# Nanobody mutations against a Tsukamurella DUF222 protein

Target, a DUF222 domain-containing protein from Tsukamurella: MEEDGGVGEDRPPDGGVVDLLCSMERQRCRTVFEQYRLAVELLRQRVCERVAAGLPQERWQQGVAAEVGLALRMSQHAAARLLARGVELEKNLPHTRTRLREGDLSPEAIPVIVGGLAHL

Starting nanobody, numbered sequentially along the chain: QVQLQESGGGLVQAGGSLRLSCAASGSDFGIIQMDWDRQAPGKQRELVATISSDGSTKYADSVKGRFTISRDNAKNTVYLQMNSLKPEDTAVYYCNALVINSGLYASKYWGQGTQVTVSS

A model of the two together, with the target as the first chain:
């Protein structure tokens, strides 16, 4: 005598799909953090190189936004804004920067938070 | 704004040692390089030593092996250890900081200088 009813079991709710969504969002936060970090690092490297080469001050940061834009496939204007946000995160918002790195803050909050500082 | 204050200068006999300090205050973000320069009477200011944010260092040939630049990040202070001093090391020693500012431009900020006099 077999007793395979073919009735689907009621599964208790699990956080499997929700946990995967959370995991993917944390990874997106870390990726955006790394984009800010690396963009600012490129700026530092170029400025140091140009200072060492004896270039005039107006050329020290020239073209860095264009380089970032090419690397991230975005406009030079958008890359300049990303760079500016990266600098502000390091300068004025170290705790916000840490929250982004750890996945505790949405990347979409960064332009809003940085924009708020511009009015102080 | 970064403010720099040098200290540790003075009168010393040839062959002696001095340690200069440069304390940075104000915003501590954005300093990507700290230099010691010197200017002897009637001469142009010259670079003596550089320390970058990654810890790498460079020295003028005239001081290699005798001078050491170092940084204490906890105190936001850069040091110049000057050993085997010679009369030709007599100069005003200036600290300067290379800084990336909001708006993505880089600037140098200078201290007021500290006198080092090496007598024979």
């Amino acid at each position: 005598m077999e007793e395979d009813g073919g009735v689907g079991e009621d599964r208790p709710p699990d956080g499997g799909v929700v946990d995967l969504l959370c995991s993917m969002e944390r990874q997106r936060c870390r990726t955006v953090f790394e984009q800010y970090r690396l963009a600012v690092e490129l700026l530092r490297q170029r400025v140091c190189e140009r200072v060492a080469a004896g270039l005039p001050q107006e050329r020290w940061q020239q073209g860095v936004a264009a380089e970032v834009g090419l690397a991230l496939r975005m406009s030079q204007h958008a890359a300049a804004r990303l760079l500016a946000r990266g600098v502000e995160l390091e300068k004025n918002l170290p705790h916000t920067r840490t929250r982004l790195r750890e996945g505790d803050l949405s990347p979409e909050a960064i332009p809003v938070i940085v924009g708020g500082l511009a009015h102080l | 704004q970064v403010q720099l204050q040098e200290s540790g200068g003075g009168l010393v006999q040839a062959g002696g040692s001095l340690r200069l300090s440069c304390a940075a205050s104000g915003s501590d973000f954005g300093i990507i390089q700290m230099d010691w320069d010197r200017q002897a009477p009637g001469k142009q200011r010259e670079l003596v030593a550089t320390i970058s944010s990654d810890g790498s260092t460079k020295y003028a040939d005239s001081v290699k092996g005798r001078f050491t630049i170092s940084r204490d990040n906890a105190k936001n202070t850069v040091y110049l250890q000057m050993n085997s001093l010679k009369p030709e090391d007599t100069a005003v020693y200036y600290c300067n900081a290379l800084v990336i500012n909001s708006g993505l431009y880089a600037s140098k900020y200078w201290g007021q200088g500290t006198q080092v006099t090496v007598s024979s």

All structures here are computed models, and the binding outcomes drawn from them are predictions, not measurements.

## Design 1

Mutating binder Ser53 to Tyr (CDR2) and Leu98 to Phe (CDR3) lowered predicted affinity sharply. Ser53 had only grazed target Arg44, whereas Leu98 had nestled against target Val47, Cys48, Val51 and Trp60. The variant could not be placed reliably. A rigid ring may fit that hydrophobic patch poorly, but either mutation could have been responsible.

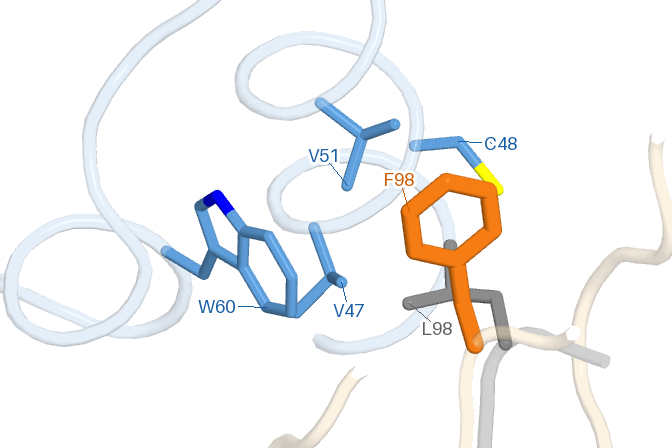
Leu98 to Phe beside target Val47, Cys48, Val51 and Trp60, with the old side chain gray, the new one orange and the target blue. Each close-up shows one of several predicted models, with close polar atoms joined by dashes; the description keeps to bonds found in a majority of the models.

## Design 2

Ile100 to Gln and Tyr105 to Glu, both in CDR3, had a strongly negative predicted effect. Ile100 had rested on target Leu43 and Arg44, while Tyr105 had only brushed target Gln61. No dependable model emerged, though a polar amide plausibly made a poor substitute for the hydrophobic isoleucine.

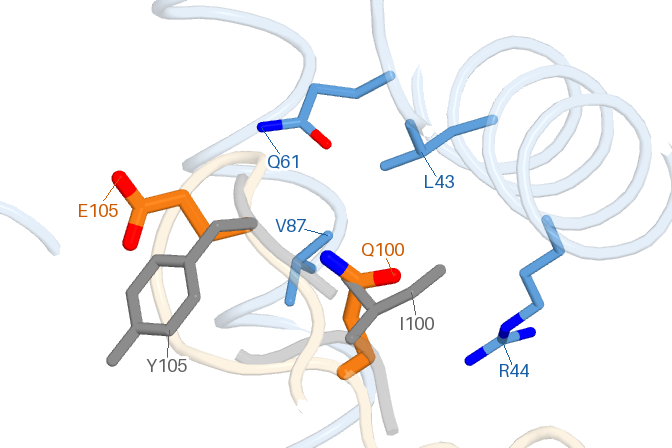
Ile100 to Gln and Tyr105 to Glu, with target Leu43, Arg44, Gln61 and Val87.

## Design 3

Together, Ala106 to Phe and Lys108 to Ser in CDR3 were expected to reduce affinity. Ala106 had lain against target Val47 and Trp60, its backbone hydrogen-bonded to target Gln57, and Lys108 had also leaned on Trp60. The variant's placement was uncertain; crowding at 106 or lost packing at 108 could explain the decline.

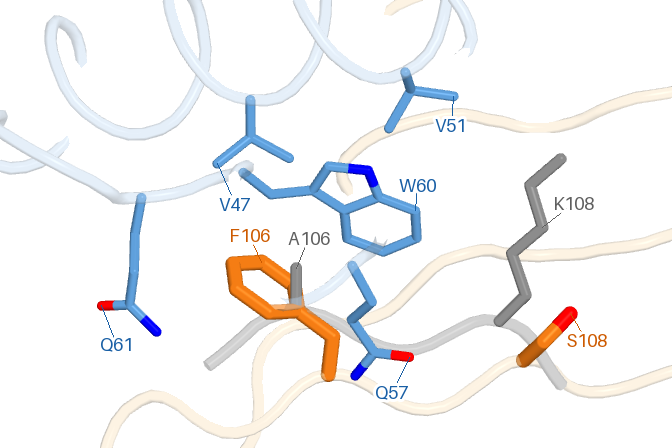
Ala106 to Phe and Lys108 to Ser, with target Val47, Gln57 and Trp60.

## Design 4

Predicted affinity fell when CDR1 Ile32 was mutated to Leu. Isoleucine had contacted target Arg44, Val47 and Cys48, and its isomer gave no reliable binding geometry. The different branching apparently mattered in this background, and the starting nanobody remained the parent sequence.

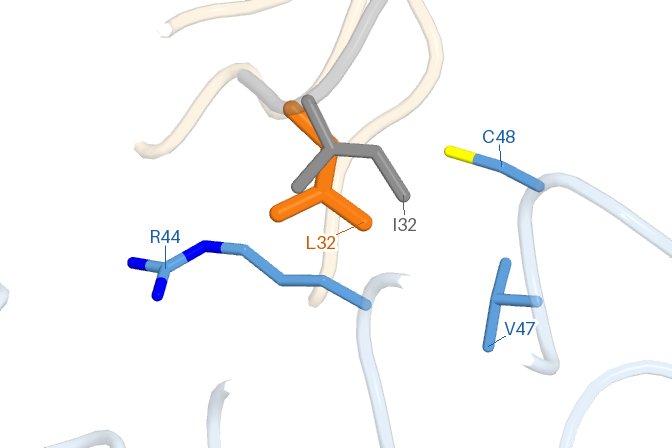
Ile32 to Leu, with target Arg44, Val47 and Cys48.

## Design 5

Phe29 to Arg (CDR1) with Ser102 to Tyr (CDR3) left predicted affinity essentially unchanged. Phe29 had covered target Val87, Glu90 and Lys91, but arginine only skimmed Lys91 and Asn92. Tyrosine lost the serine's hydrogen bonds to target Glu88 and Lys91.

The nanobody shifted, giving up some packing by Ile32 and Leu98. New contacts may have compensated: binder Gln33 and Ser52 reached target Arg44, and binder Ser53 hydrogen-bonded to target Glu90. The pair was not kept.

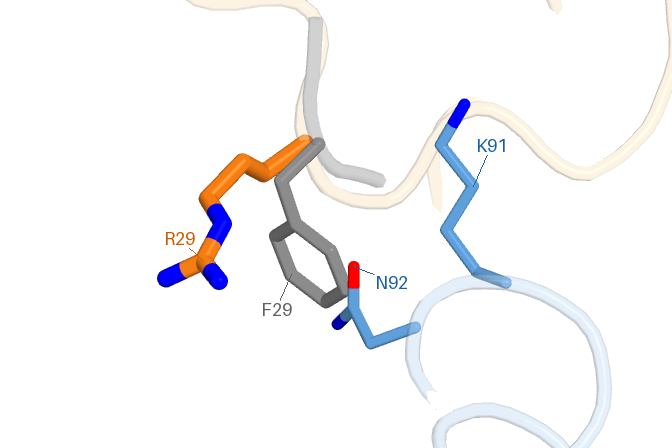
Phe29 to Arg near target Lys91 and Asn92, with the old binder overlaid on the new pose.

## Design 6

Mutating CDR3 Leu104 to Ser had a positive predicted effect. Leucine had spanned target Ala80, Leu83, Ala84 and Val87; serine touched only Leu83, while binder Ile100 gained contact with Val87. The smaller residue may have let this loop settle differently, offsetting the lost hydrophobic surface. This became the parent sequence.

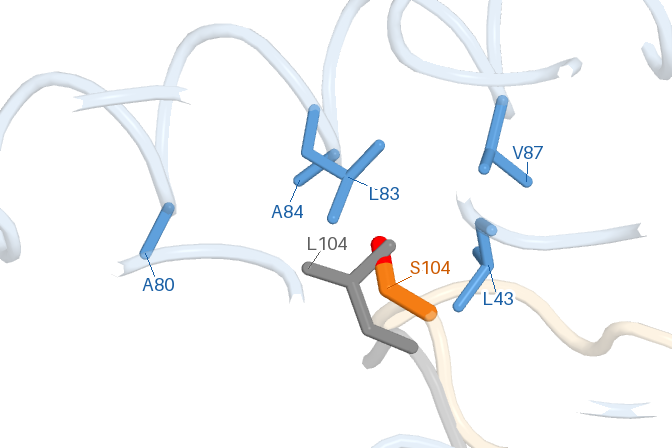
Leu104 to Ser, with target Ala80, Leu83, Ala84 and Val87.

## Design 7

Ser102 to Tyr, now alone, caused a steep fall in predicted affinity. The CDR3 serine had hydrogen-bonded to target Glu88, and the variant found no convincing pose. Tyrosine's bulk probably did not suit this arrangement, although design 5, with different neighbors and a shifted pose, had tolerated it.

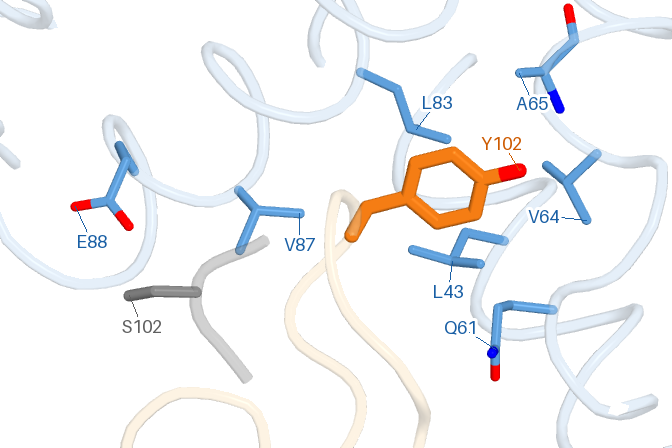
Ser102 to Tyr overlaid on the parent's pose, with target residues including Leu83, Val87 and Glu88.

## Design 8

Gly30 to Leu (CDR1) and Tyr105 to Arg (CDR3) were together expected to enhance affinity. Glycine had scarcely reached target Lys91, whereas leucine packed against target Glu90. Position 105 stayed at the fringe of target Gln61.

Binder Asp28 gained a salt bridge to Lys91, despite approaching the like-charged target Glu88, and binder Ser53 hydrogen-bonded to target Arg44. These gains seemingly outweighed the loss of binder Phe29's contact with Lys91 and Ser102's bond to Glu88. The contacts pointed toward CDR1, though neither mutation was tested alone. Both entered the parent sequence.

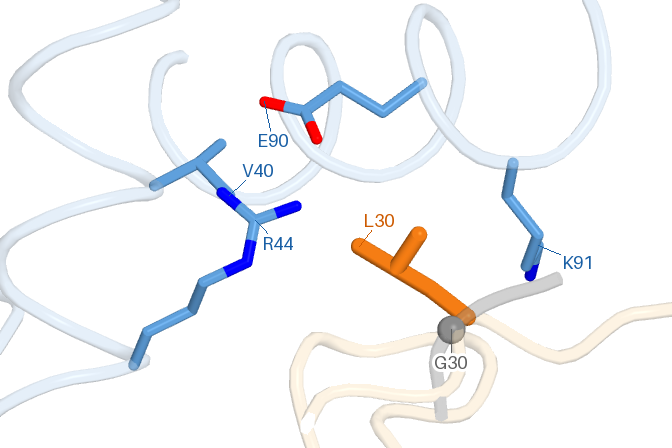
Gly30 to Leu, with target Val40, Arg44, Glu90 and Lys91.

## Design 9

With Ser104 to Leu and Ala106 to Leu in CDR3, predicted affinity dropped substantially. Leu104 contacted target Leu83, Ala84 and Val87, and its backbone bonded to target Gln61. Leu106 still touched target Val47 and Trp60 but lost alanine's backbone hydrogen bonds to Gln57 and Gln61. Binder Asp28's salt bridge and Ser53's hydrogen bond also disappeared. The larger residue at 106 may have displaced the loop, at a cost that extra packing could not repay.

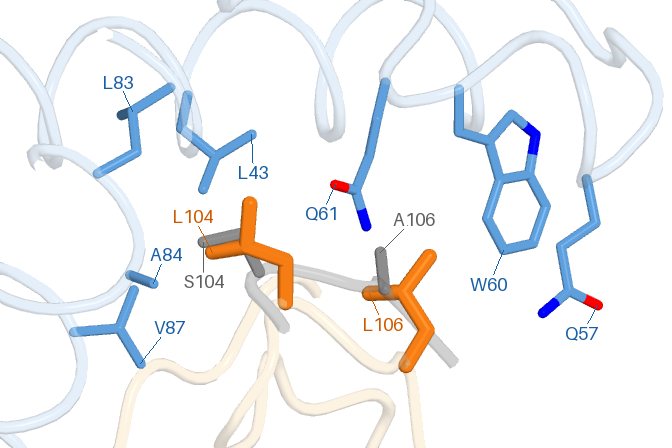
Ser104 to Leu and Ala106 to Leu, with target Gln57, Trp60, Gln61, Leu83 and Val87.

## Design 10

The predicted effect of Asp28 to Asn plus Leu30 to Ala, both in CDR1, was markedly negative. Asp28 had paired with target Lys91 and hydrogen-bonded to target Asn92, while Leu30 had rested on target Glu90. Neither replacement held a stable contact. Removing both the charge and the hydrophobic bulk appeared to release this end of the loop, even though binder Ser102 regained its bond to target Glu88.

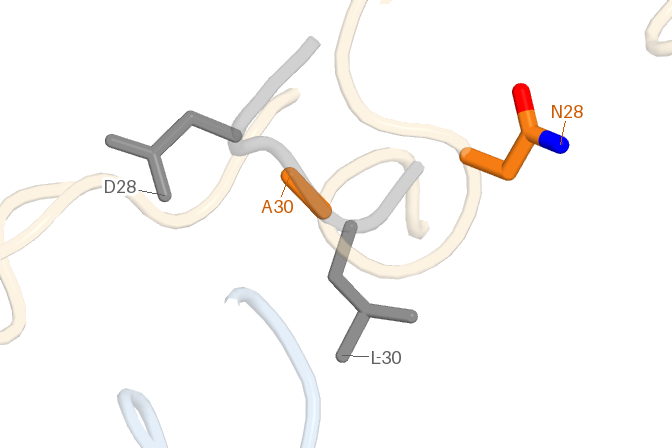
Asp28 to Asn and Leu30 to Ala, with the old binder overlaid on the new pose and no target residue close enough to draw.

## Design 11

This design combined Ile32 to Leu (CDR1), Ser52 to Pro (CDR2), and Ile100 to Val and Ser104 to Leu (CDR3), and predicted affinity rose. Leu32 kept the contacts with target Arg44 and Val47, and Val100 those with target Leu43 and Val87. Proline packed against Arg44, where serine had made no lasting contact, and Leu104 extended from target Leu83 to Ala84 and Val87. Binder Leu30 also reached Val87, while Ser53 and Ser102 lost hydrogen bonds.

Leucine at 32 and at 104 had each been unfavorable earlier, so their value apparently depended on their neighbors; perhaps the smaller Val100 made room. No single mutation could be credited, and all four joined the parent sequence.

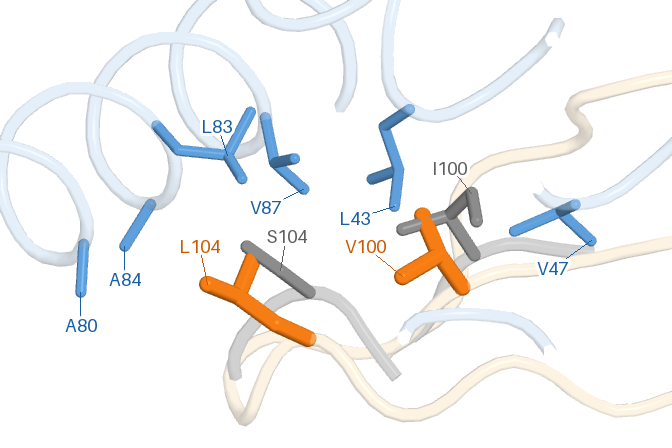
Ser104 to Leu and Ile100 to Val, with target Leu43, Leu83, Ala84 and Val87.

## Design 12

Leu30 to Ile (CDR1), Pro52 to Tyr (CDR2), and Leu98 to Phe and Ser107 to Lys (CDR3) were expected to reduce affinity greatly. Each replaced a contacting residue: Leu30 on target Val87, Glu90 and Lys91, Pro52 on target Arg44, Leu98 in its hydrophobic patch, and Ser107 bonded to target Gln57. The complex could not be modeled with confidence. Phe98 was shared with design 1, making it a suspect without isolating it.

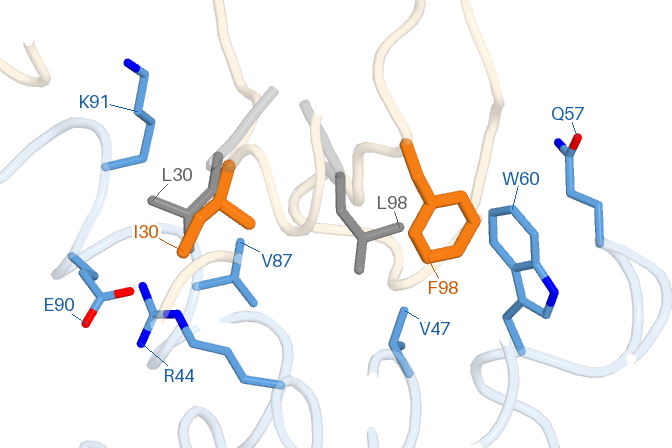
Leu30 to Ile and Leu98 to Phe, with target Val47, Trp60, Val87, Glu90 and Lys91.

## Design 13

The single CDR3 mutation Leu104 to Gln sent predicted affinity down steeply. Glutamine still touched target Leu83 and hydrogen-bonded to the backbone of target Ala80, but lost the packing on Ala84 and Val87. Since serine had been favorable in another background, polarity alone was an unlikely explanation. A long polar side chain may have taken up the space without supplying leucine's hydrophobic contact.

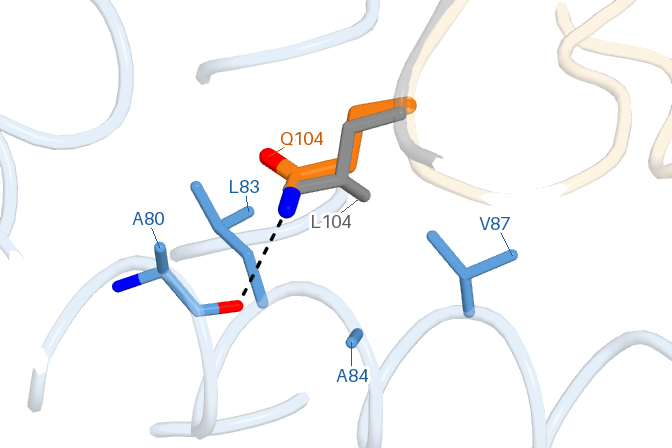
Leu104 to Gln, with target Ala80, Leu83, Ala84 and Val87.

## Design 14

Mutating CDR1 Leu30 to Arg had a large negative predicted effect. Leucine had lain across target Val87, Glu90 and Lys91, and the variant had no well-defined pose. Despite the nearby glutamate, the site seemed to favor a nonpolar group against the valine and the carbon stems of the charged residues. Lys91 might also have repelled arginine.

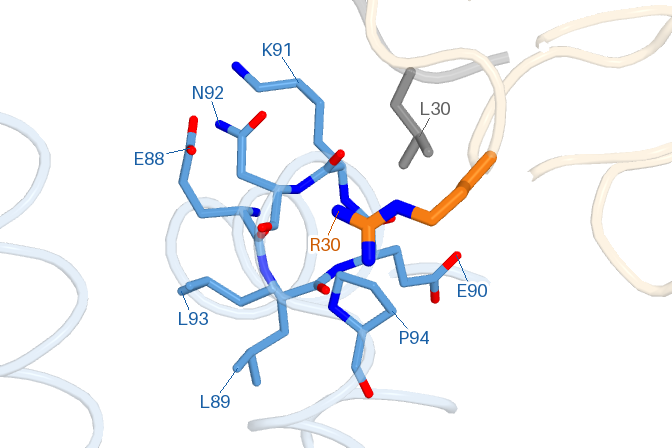
Leu30 to Arg overlaid on the parent's pose, with target residues including Glu88, Glu90 and Lys91.

## Design 15

After Asp28 to Trp in CDR1 and Leu98 to Trp, Ser102 to Asp and Arg105 to Gln in CDR3, predicted affinity fell heavily. The nanobody adopted a different pose. Trp28 packed against target Lys91 and bonded to it through the backbone, while the previously peripheral position 102 took over the salt bridge. Position 105 stayed marginal. Trp98 only grazed target Val51, suggesting that the indole could not occupy leucine's site.

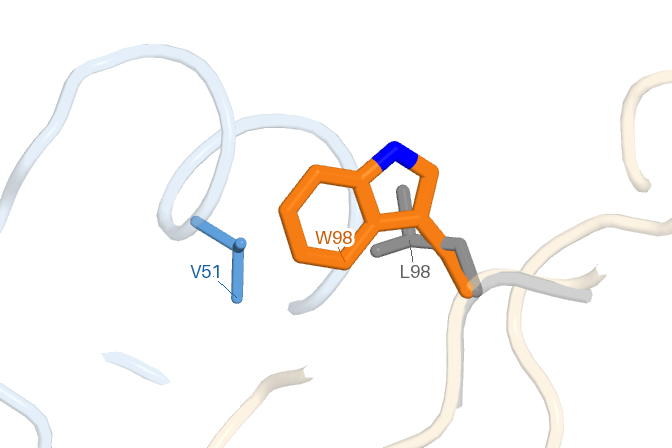
Leu98 to Trp near target Val51, with the old binder overlaid on the new pose.

## Design 16

Asp54 to Thr in CDR2, with Leu98 to Ala, Val100 to Tyr and Ala106 to Val in CDR3, was expected to reduce affinity severely. The mutations removed Asp54's salt bridge to target Arg44, shrank the side chain facing target Cys48 and Val51, and enlarged those facing target Leu43 and Trp60. Without a trustworthy model, their contributions could not be separated.

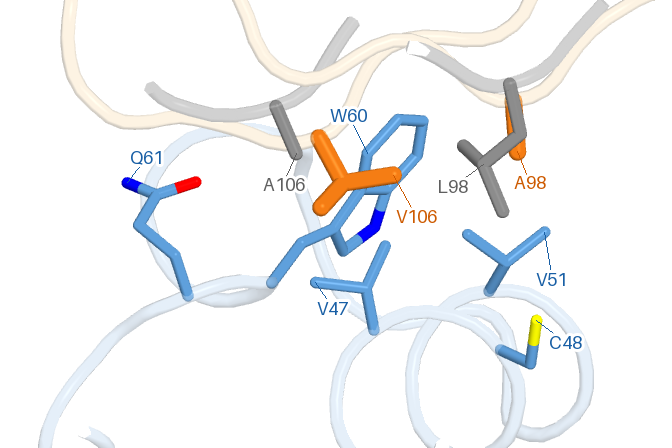
Ala106 to Val and Leu98 to Ala overlaid on the parent's pose, with target Val47, Cys48, Val51 and Trp60.

## Design 17

For Leu98 to Ile with Ser102 to Arg, both in CDR3, the predicted effect was negative. Arg102 formed a salt bridge with target Glu88, which serine had hardly touched. Ile98, however, held only target Val51, losing Val47, Cys48 and Trp60. Branching nearer the backbone probably spoiled the fit by more than the new charge pair could offset.

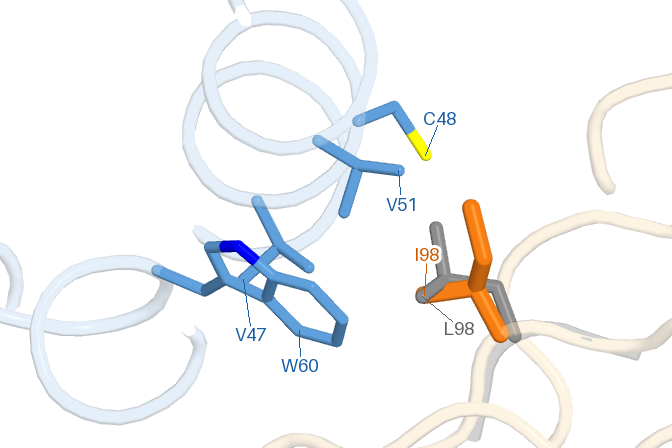
Leu98 to Ile, with target Val47, Cys48, Val51 and Trp60.

## Design 18

Phe29 to Trp and Gln33 to Glu (CDR1), with Arg105 to Thr and Lys108 to Phe (CDR3), lowered predicted affinity considerably. Positions 29 and 105 stayed peripheral, and Phe108 leaned on target Trp60 as lysine had. Glu33 exchanged packing on target Cys48 for a salt bridge to target Arg44, and binder Ser102 gained hydrogen bonds. Binder Leu98 also lost Cys48, and Ala106 lost its backbone bond to target Gln61. These losses may have contributed, but the contacts did not fully explain so large a fall.

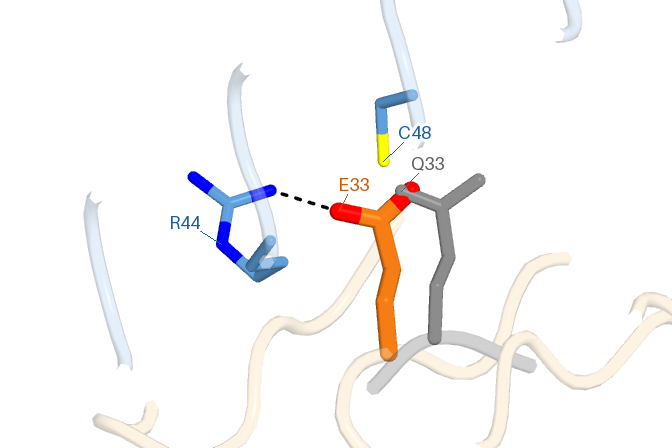
Gln33 to Glu, with target Arg44 and Cys48.

## The best design and the target's preferences

Design 11 was the best overall, with a confidently modeled interface and much higher predicted affinity than the start. It carried Leu30, Leu32, Pro52, Val100 and Arg105, while position 104 had returned to leucine.

Final sequence: QVQLQESGGGLVQAGGSLRLSCAASGSDFLILQMDWDRQAPGKQRELVATIPSDGSTKYADSVKGRFTISRDNAKNTVYLQMNSLKPEDTAVYYCNALVVNSGLRASKYWGQGTQVTVSS

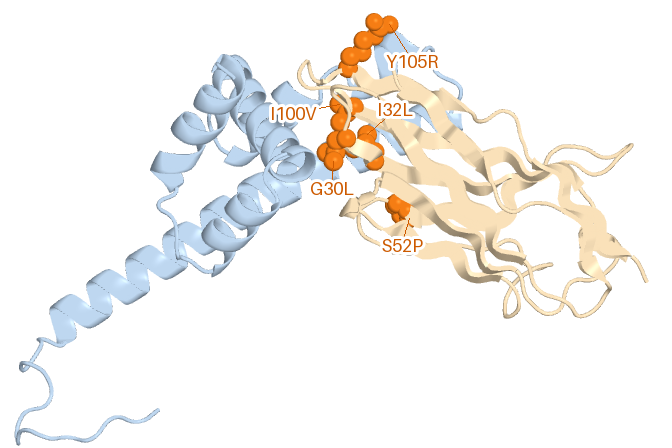
The final complex, with the target pale blue, the binder pale orange and the side chains that differ from the start as orange spheres.

The predictions favored closely fitted aliphatic side chains against the target's helices. Binder Leu98 filled the patch of target Val47, Cys48, Val51 and Trp60, and every design replacing it lost predicted affinity, although always alongside other mutations. Small Ala106 sat against Trp60, with its backbone bonded to target Gln57 and Gln61, flanked by binder Ser107 and Lys108. Binder Leu30, Val100 and Leu104 gathered around target Val87, while Leu32 and Pro52 rested on target Arg44. The best choices at 32 and 104 depended on the surrounding sequence.

Around this core, the models favored acidic binder residues, Asp28 facing target Lys91 and Asp54 facing Arg44. They argued against arginine at 30, glutamine at 104 and, in the favored pose, tyrosine at 102. Less directly, they disfavored reshaping 98, enlarging 106 or putting polar or aromatic residues at 100. New salt bridges did not rescue predicted affinity when the packing around Leu98 was lost.